A binder that pairs with an exposed beta strand has two chemical needs to meet: the strand's backbone wants hydrogen-bond partners, and the oily side chains around it want shelter from water. Here that site belongs to an alpha/beta hydrolase from the Bacillus cereus group, and the binder is a 68-residue miniprotein. All structures and outcomes below are computed predictions about the interface, not measurements.

Target sequence: MYELCNYLKLQKVVICGLSKGARVGIDFAIQYPSFVTSLIVVNAFPYLELEDRQERLKIYDLLSVNDNGKTWANTLLRAMGVEDNDAIVRGFHQSLQTINPMHIQRLFAELVDYDQRPYLSNIACPALIIRGENDYFVPEKYVREFEKHLRNVTFVELENSGHLPYLEQPTSFNVTVETFLNHALD

Starting binder: DDDDIEYVLIWIYDAYYDDDGPYLVLSVAVLIRYKDGRSLLFDGNIYIDPDGEFSFDDDDLRLLRVDD

A model of the two together, with the target as the first chain:
């Protein structure tokens, strides 16, 4: 992130991220606040309580089922609230042919131990927090924690959307983001 | 060229550890929006080493779209 920002250093950047990507983007905005002009967070949490950390790590136990990760993938898709969207389901299963879920688990295990809440006040730029209404993988109570700690925050919940609102409700998602950017970049 | 840019947006849509090494891999889309309404959209990867240092290769970002 920093080296890319140096490559583009004549510009301040908008950081947008989904879930794990948002945790990385938030950490960048904490460490380099002068480089980030706006932050957009989609379906992410700044921390997890111990019980919830354990529950989410248990999903990866399903990889021990001898079906090439199919049970794990279907369980995760249900938690994401997208299991009824055939195109998303097919795309997710197709992507698993090229990505090892254990590498995702390794990153997730590190993220659940990292509580970002004490550092969110370092982020002075406008922030947009987007939650999909049907996202059961990232419960609303954790997404709402961003409102408590960010200095300049807008929270939006998108109807008829789960974990992937940019695919599930692209028009509503894009309008939300464009409206935010028009005001934040003025 | 840089003075014409309104903003750069980096969309981080996935993150995972590299198979062979200690690198964190970010799957990104990069939108460059110009003041005159043009935009460029790239897709690719950004790599982060264990010390937190970012790197990318010009070949890792592919131009997907040019809009007026």
């Amino acid at each position: 992130m920093y080296e890319l920002c140096n490559y583009l250093k004549l510009q301040k950047v908008v950081i947008c991220g989904l879930s794990k990507g948002a945790r990385v983007g938030i950490d960048f905005a904490i460490q380099y606040p002068s480089f980030v002009t706006s932050l957009i967070v989609v379906n992410a949490f700044p921390y997890l309580e111990l019980e919830d950390r354990q529950e989410r790590l248990k999903i990866y136990d399903l990889l021990s089922v001898n079906d090439n990760g199919k049970t794990w993938a279907n369980t995760l898709l249900r938690a994401m609230g997208v299991e009824d969207n055939d195109a998303i389901v097919r795309g997710f299963h197709q992507s698993l042919q090229t990505i090892n879920p254990m590498h995702i688990q390794r990153l997730f295990a590190e993220l659940v131990d990292y509580d970002q809440r004490p550092y969110l006040s370092n982020i002075a730029c406008p922030a947009l927090i987007i939650r999909g209404e049907n996202d059961y993988f990232v419960p609303e109570k954790y997404v709402r924690e961003f409102e408590k700690h960010l200095r300049n925050v807008t929270f939006v919940e998108l109807e008829n959307s789960g974990h992937l609102p940019y695919l599930e409700q692209p028009t509503s998602f894009n309008v939300t983001v464009e409206t935010f950017l028009n005001h934040a970049l003025d | 060229d840089d003075d014409d840019i309104e903003y750069v947006l980096i969309w981080i849509y996935d993150a995972y550890y590299d198979d062979d090494g200690p690198y964190l891999v970010l799957s990104v889309a990069v939108l460059i929006r110009y003041k005159d309404g043009r935009s460029l959209l790239f897709d690719g990867n950004i790599y982060i080493d264990p010390d937190g240092e970012f790197s990318f290769d010009d070949d890792d970002l592919r131009l997907l779209r040019v809009d007026d």

The binder's first strand runs alongside target Val14 to Leu18, while its other strands meet nearby helices. Each design mutates the template, meaning the best binder so far.

## Ile46 to Val

Binder Ile46, in the third strand, rests against target Leu4. Shortening it to Val is predicted to be tolerated, and the template stays as it is. Val46 has no lasting contact with the target, while binder Leu9 picks up target Cys16. The lost contact may be minor, or offset by this gain.

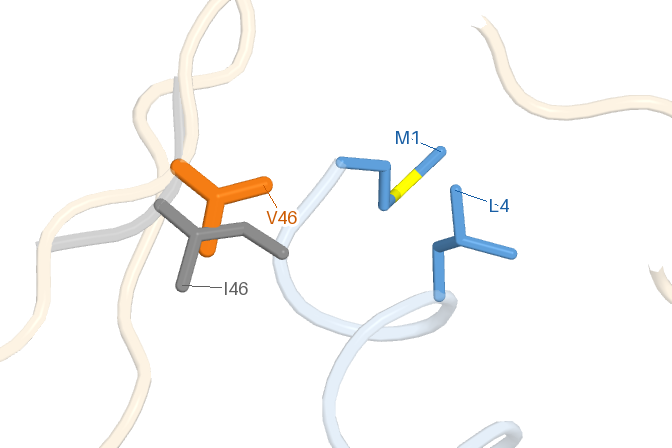
Ile46 to Val, with the old side chain in gray, the new one in orange, and target Met1 and Leu4 in blue. These views use one predicted model apiece and draw its polar contacts as dashes; only those that persist from model to model count as bonds in the text.

## Tyr7 to His and Phe54 to Tyr

Binder Tyr7, in the first strand, touches target Val14 and Leu185; Phe54, in the fourth, meets target Met1, Tyr2, Glu3 and Phe28. The paired mutations are predicted to be tolerated but are not kept. His7 retains only Leu185 and Tyr54 only Phe28, suggesting that the other contacts contribute little.

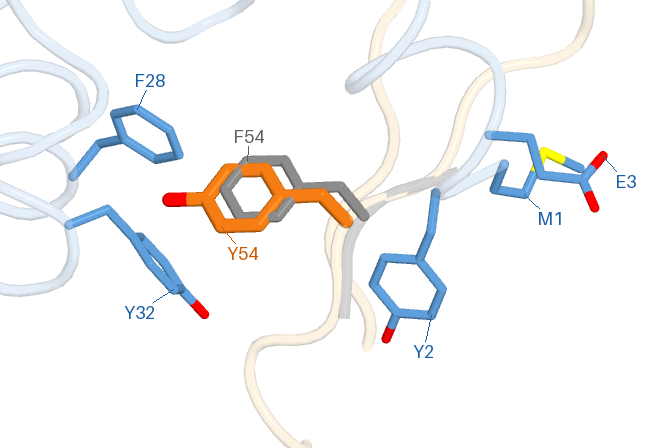
Phe54 to Tyr beside target Met1, Tyr2, Glu3, Phe28 and Tyr32.

## Ile12 to Tyr

In the first strand, binder Ile12 makes backbone hydrogen bonds with target Cys16 and Leu18 and lies against Gly21. Tyr is predicted to be severely damaging and is discarded. The binder can no longer be placed reliably. Packing against a glycine brings a side chain close to the target backbone, so this spot probably demands a particular size and shape.

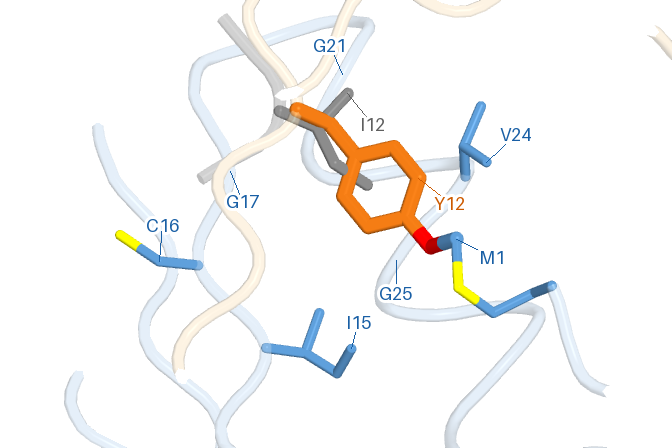
Ile12 to Tyr among target Ile15, Cys16, Gly21, Val24 and Gly25.

## Phe42 to Tyr

Binder Phe42 sits in the third strand without consistently touching the target. Adding a hydroxyl is predicted to be advantageous, and this design becomes the template. Tyr42 now leans on target Leu4. Its polar tip may favor a ring position that covers the leucine while leaving the hydroxyl in water.

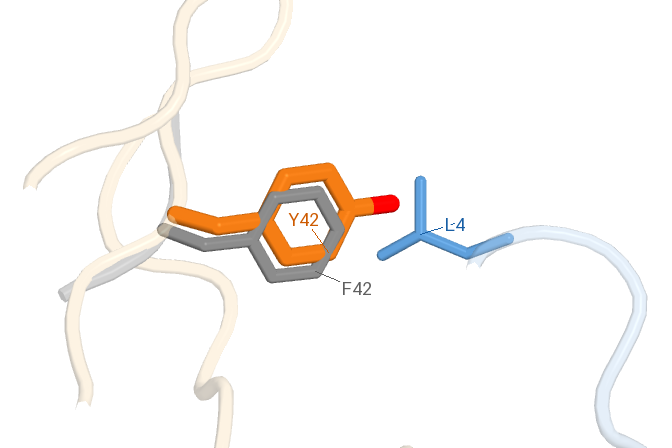
Phe42 to Tyr next to target Leu4.

## Val8 to Ala

Binder Val8, in the first strand, contacts target Val13 and hydrogen-bonds to the backbone of Val14. Trimming it to Ala is predicted to be damaging, so Val stays. Ala8 keeps the backbone bond but touches target Leu10 instead of Val13, and contacts shift elsewhere. A lone methyl probably fills this space less well than branched valine.

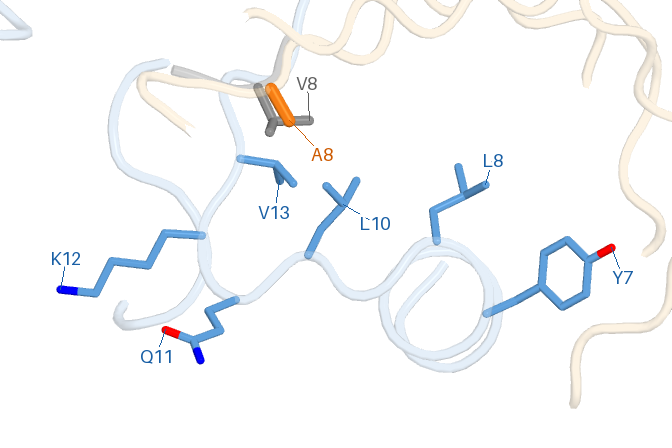
Val8 to Ala near target Leu8, Leu10 and Val13.

## Val8 to Ala and Ser55 to Thr

The same mutation beside target Val13 now comes with one at binder Ser55, a fourth-strand residue with no regular target partner. Together they are predicted to be damaging, and neither is kept. Ala8 again turns to target Leu10, while Thr55 stays unengaged. Since Ala8 alone fares similarly, it is the likely cause.

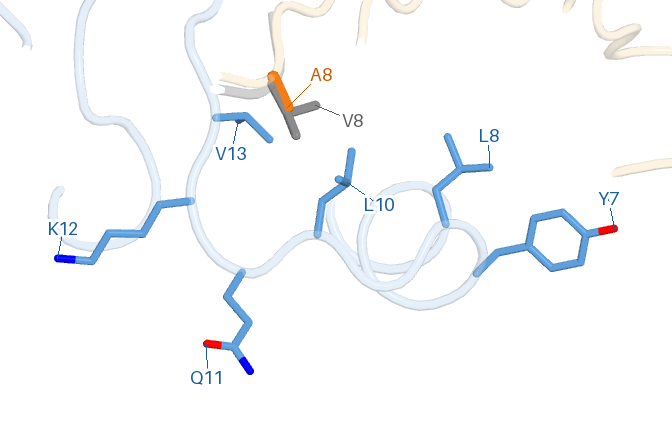
Val8 to Ala in the double mutant, with target Leu8, Leu10 and Val13.

## Leu9 to Phe

Binder Leu9, in the first strand, lies across target Val14 and Cys16. The larger Phe is predicted to be damaging, and the template keeps Leu. The ring holds both partners and reaches target Ile40 and Leu181, yet binder Tyr7 loses target Val14 and binder Val8 loses target Val13. Extra bulk seems to win contacts at its neighbors' expense.

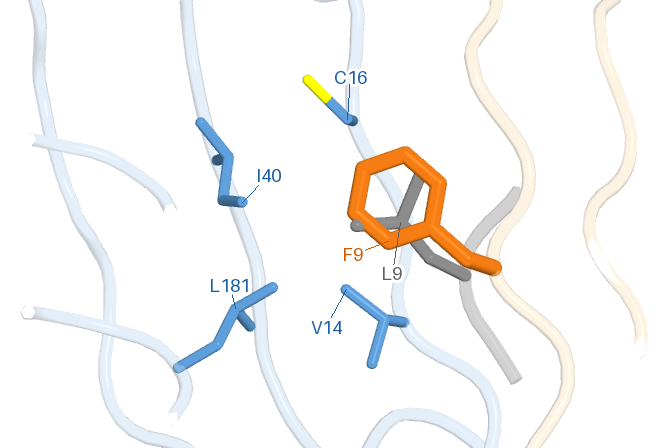
Leu9 to Phe facing target Val14, Cys16, Ile40 and Leu181.

## Ser55 to Thr

Binder Ser55, which lacks a stable target contact, now changes alone. Thr is predicted to be tolerated, leaving the template unchanged. It only grazes target Lys9, apparently too lightly for the added methyl to matter.

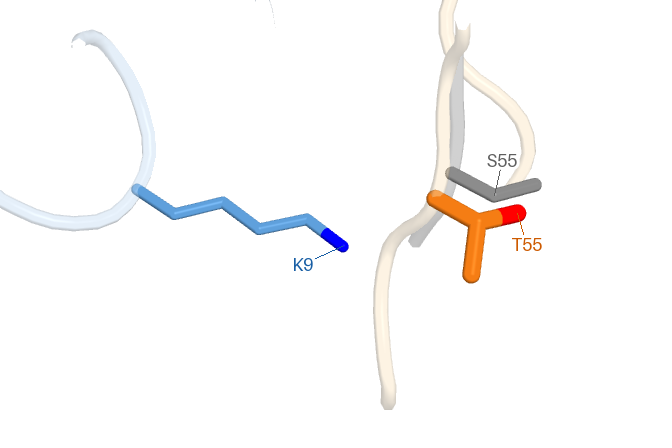
Ser55 to Thr near target Lys9.

## Asp18 to Glu

Binder Asp18 occupies a loop just within reach of target Arg106. Lengthening this acid is predicted to be tolerated, and the mutation is not adopted. Glu18 brushes target His103 and Arg106. The charge is the same and no salt bridge appears, which may explain the indifference.

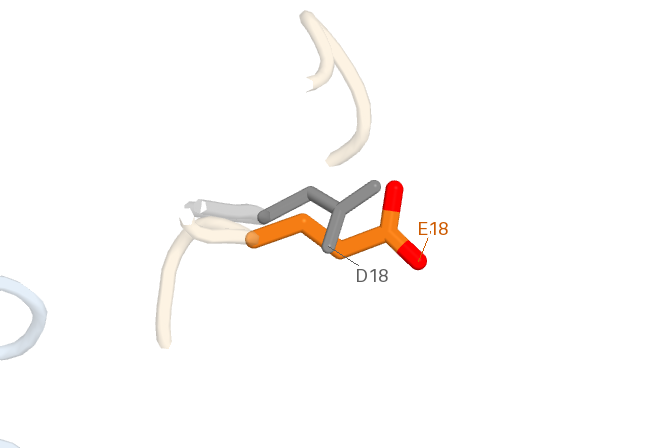
Asp18 to Glu, with no target residue near enough to be drawn.

## Leu9 to Lys

This mutation puts a charge where binder Leu9 covers target Val14 and Cys16. It is predicted to be highly damaging and is dropped. No dependable arrangement of the complex emerges. A likely reason is that lysine's amine would have to shed water on an oily surface with no acidic partner to compensate.

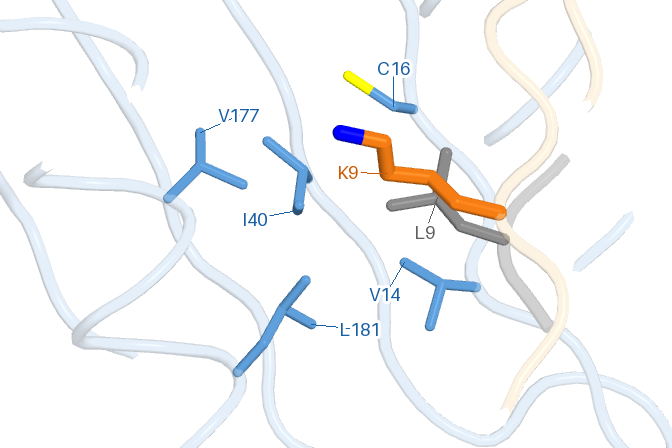
Leu9 to Lys amid target Val14, Cys16, Ile40, Val177 and Leu181.

## Leu9 to Val

Here binder Leu9 gives way to a shorter hydrophobic residue over target Val14 and Cys16. Val is predicted to be damaging, so Leu remains. Val9 reaches Val14 but not Cys16. Taken with Phe and Lys, this suggests that the position needs both leucine's oily character and its dimensions.

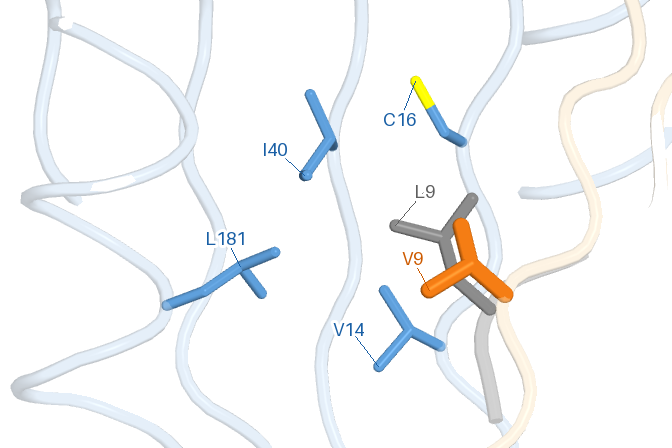
Leu9 to Val opposite target Val14, Cys16, Ile40 and Leu181.

## Tyr7 to Met

In the current template, binder Tyr7 contacts target Val14, Leu181 and Leu185. Met is predicted to be advantageous and joins Tyr42 in the template. Met7 keeps only Val14, so the contacts do not explain the gain. Perhaps a flexible, nonpolar chain settles on this patch more easily than a rigid phenol.

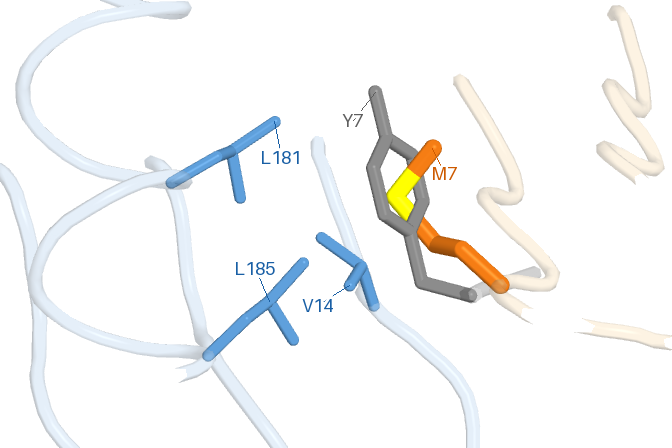
Tyr7 to Met alongside target Val14, Leu181 and Leu185.

## Asp2 to Ser

Binder Asp2, in the opening loop, sits against the target's Tyr7. Removing its charge is predicted to be tolerated, and the template does not change. Ser2 keeps that contact, and binder Met7 gains target Leu185. The carboxylate appears dispensable here.

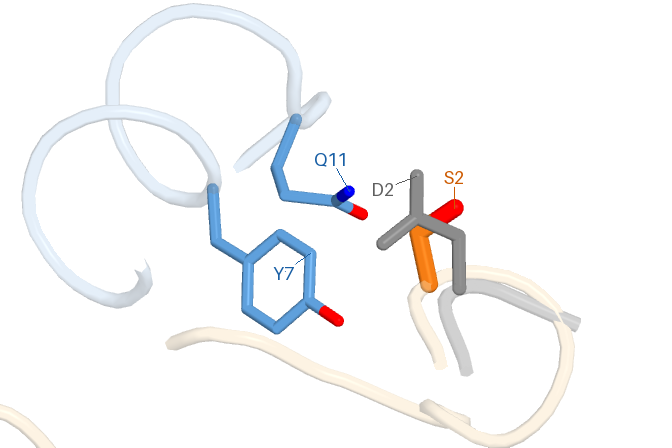
Asp2 to Ser by target Tyr7 and Gln11.

## Ile12 to Gly

This design removes the side chain of binder Ile12, which covers target Gly21. The loss is predicted to be severely damaging, and Ile is retained. The modelled complex is too uncertain to read contacts from. Glycine probably leaves a gap and loosens the backbone that pairs with target Cys16 and Leu18.

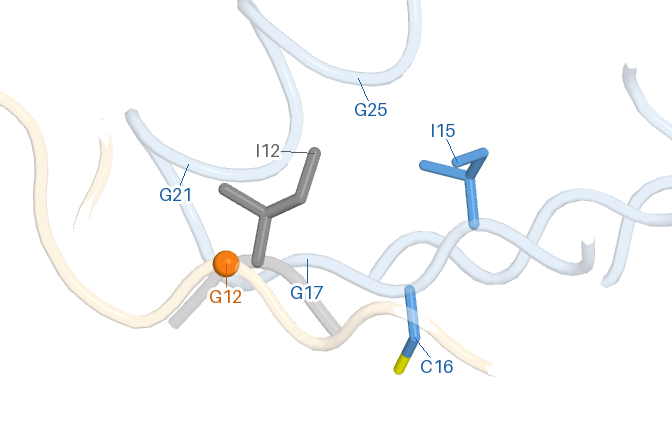
Ile12 to Gly with target Ile15, Cys16, Gly17, Gly21 and Gly25.

## Ile32 to Met

Binder Ile32, in the second strand, makes only glancing contact with target Leu4. Met is predicted to be damaging and is set aside. It reaches target Leu8, while binder Phe56 loses target Cys5 amid other shifts. These contacts give no clear explanation, though a beta-branched residue like Ile may support the strand better.

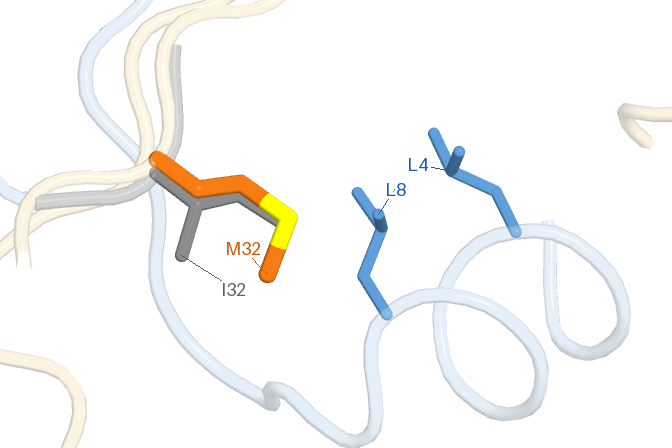
Ile32 to Met near target Leu4 and Leu8.

## Ile12 to Trp

The largest side chain now replaces binder Ile12 over target Gly21. Trp is predicted to be strongly damaging and is not carried forward. Again, no trustworthy placement results. With Tyr, Gly and Trp all faring poorly, the space apparently needs filling but cannot take a bulky ring.

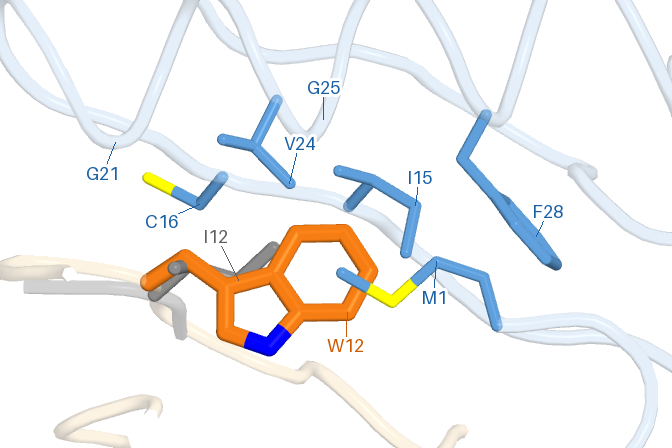
Ile12 to Trp among target Ile15, Gly21, Val24, Gly25 and Phe28.

## Glu6 to Arg and Gly44 to Ala

Neither binder Glu6, in the first strand, nor Gly44, in the third, holds a contact with the target. Mutating both is predicted to be advantageous, and both enter the template. Arg6 skims target Asn182, and Ala44 has no persistent partner. Binder Met7, Trp11 and Ile12 gain target Leu185, Phe173 and Val24, respectively, while Trp11 leaves target Leu18 and Val42 and Ile12 loses its backbone bond to Leu18. Ala may stiffen its strand, or Arg may ease repulsion within this acidic binder, but their effects cannot be separated.

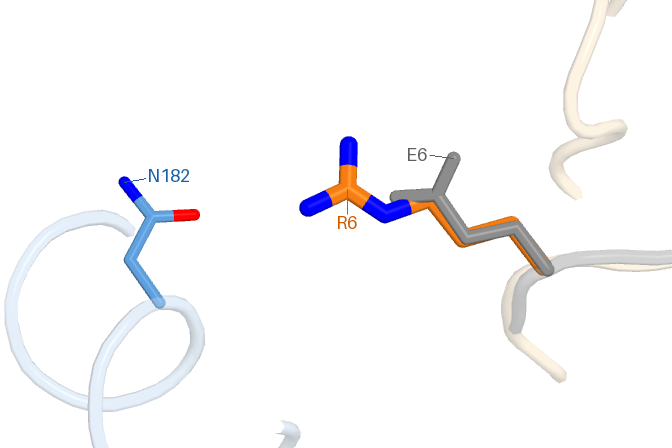
Glu6 to Arg beside target Asn182.

## What the predictions favor

The best design combines Glu6 to Arg, Tyr7 to Met, Phe42 to Tyr and Gly44 to Ala. Its interface is confidently modelled and predicted to be far better than the starting one.

Final binder: DDDDIRMVLIWIYDAYYDDDGPYLVLSVAVLIRYKDGRSLLYDANIYIDPDGEFSFDDDDLRLLRVDD

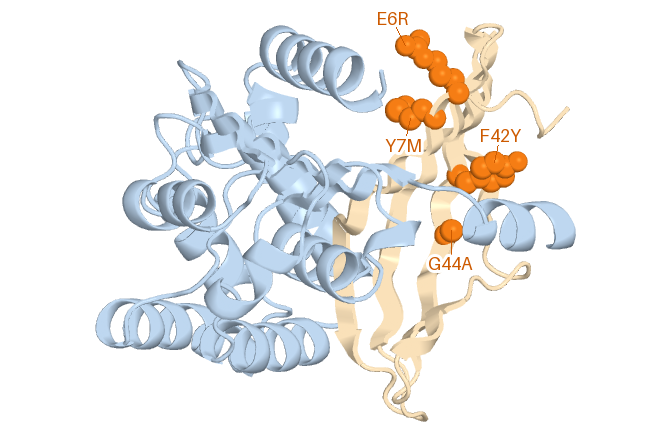
The final complex, with the target in pale blue, the binder in pale orange and the mutated side chains as orange spheres.

The predictions favor a binder strand whose Val8, Ile10 and Ile12 pair with the backbone of target Val14 and Cys16, carrying hydrophobic side chains of closely matched size. Binder Val8, Leu9 and Ile12 outperform every replacement tried, and flexible Met is preferred to Tyr at position 7. Away from that strand, binder Tyr42 is favored against target Leu4, while Arg6 and Ala44 are supported only as a pair. Binder Trp11 against target Tyr166 and Phe173, and the salt bridge from binder Asp14 to target Lys20, also belong to the interface, though neither residue is tested.

The mild mutations at binder positions 2, 18, 46 and 55 make little difference. The changes to avoid, by these predictions, are Ala at 8, a charge or a change of size at 9, glycine or a large aromatic ring at 12, and Met at 32.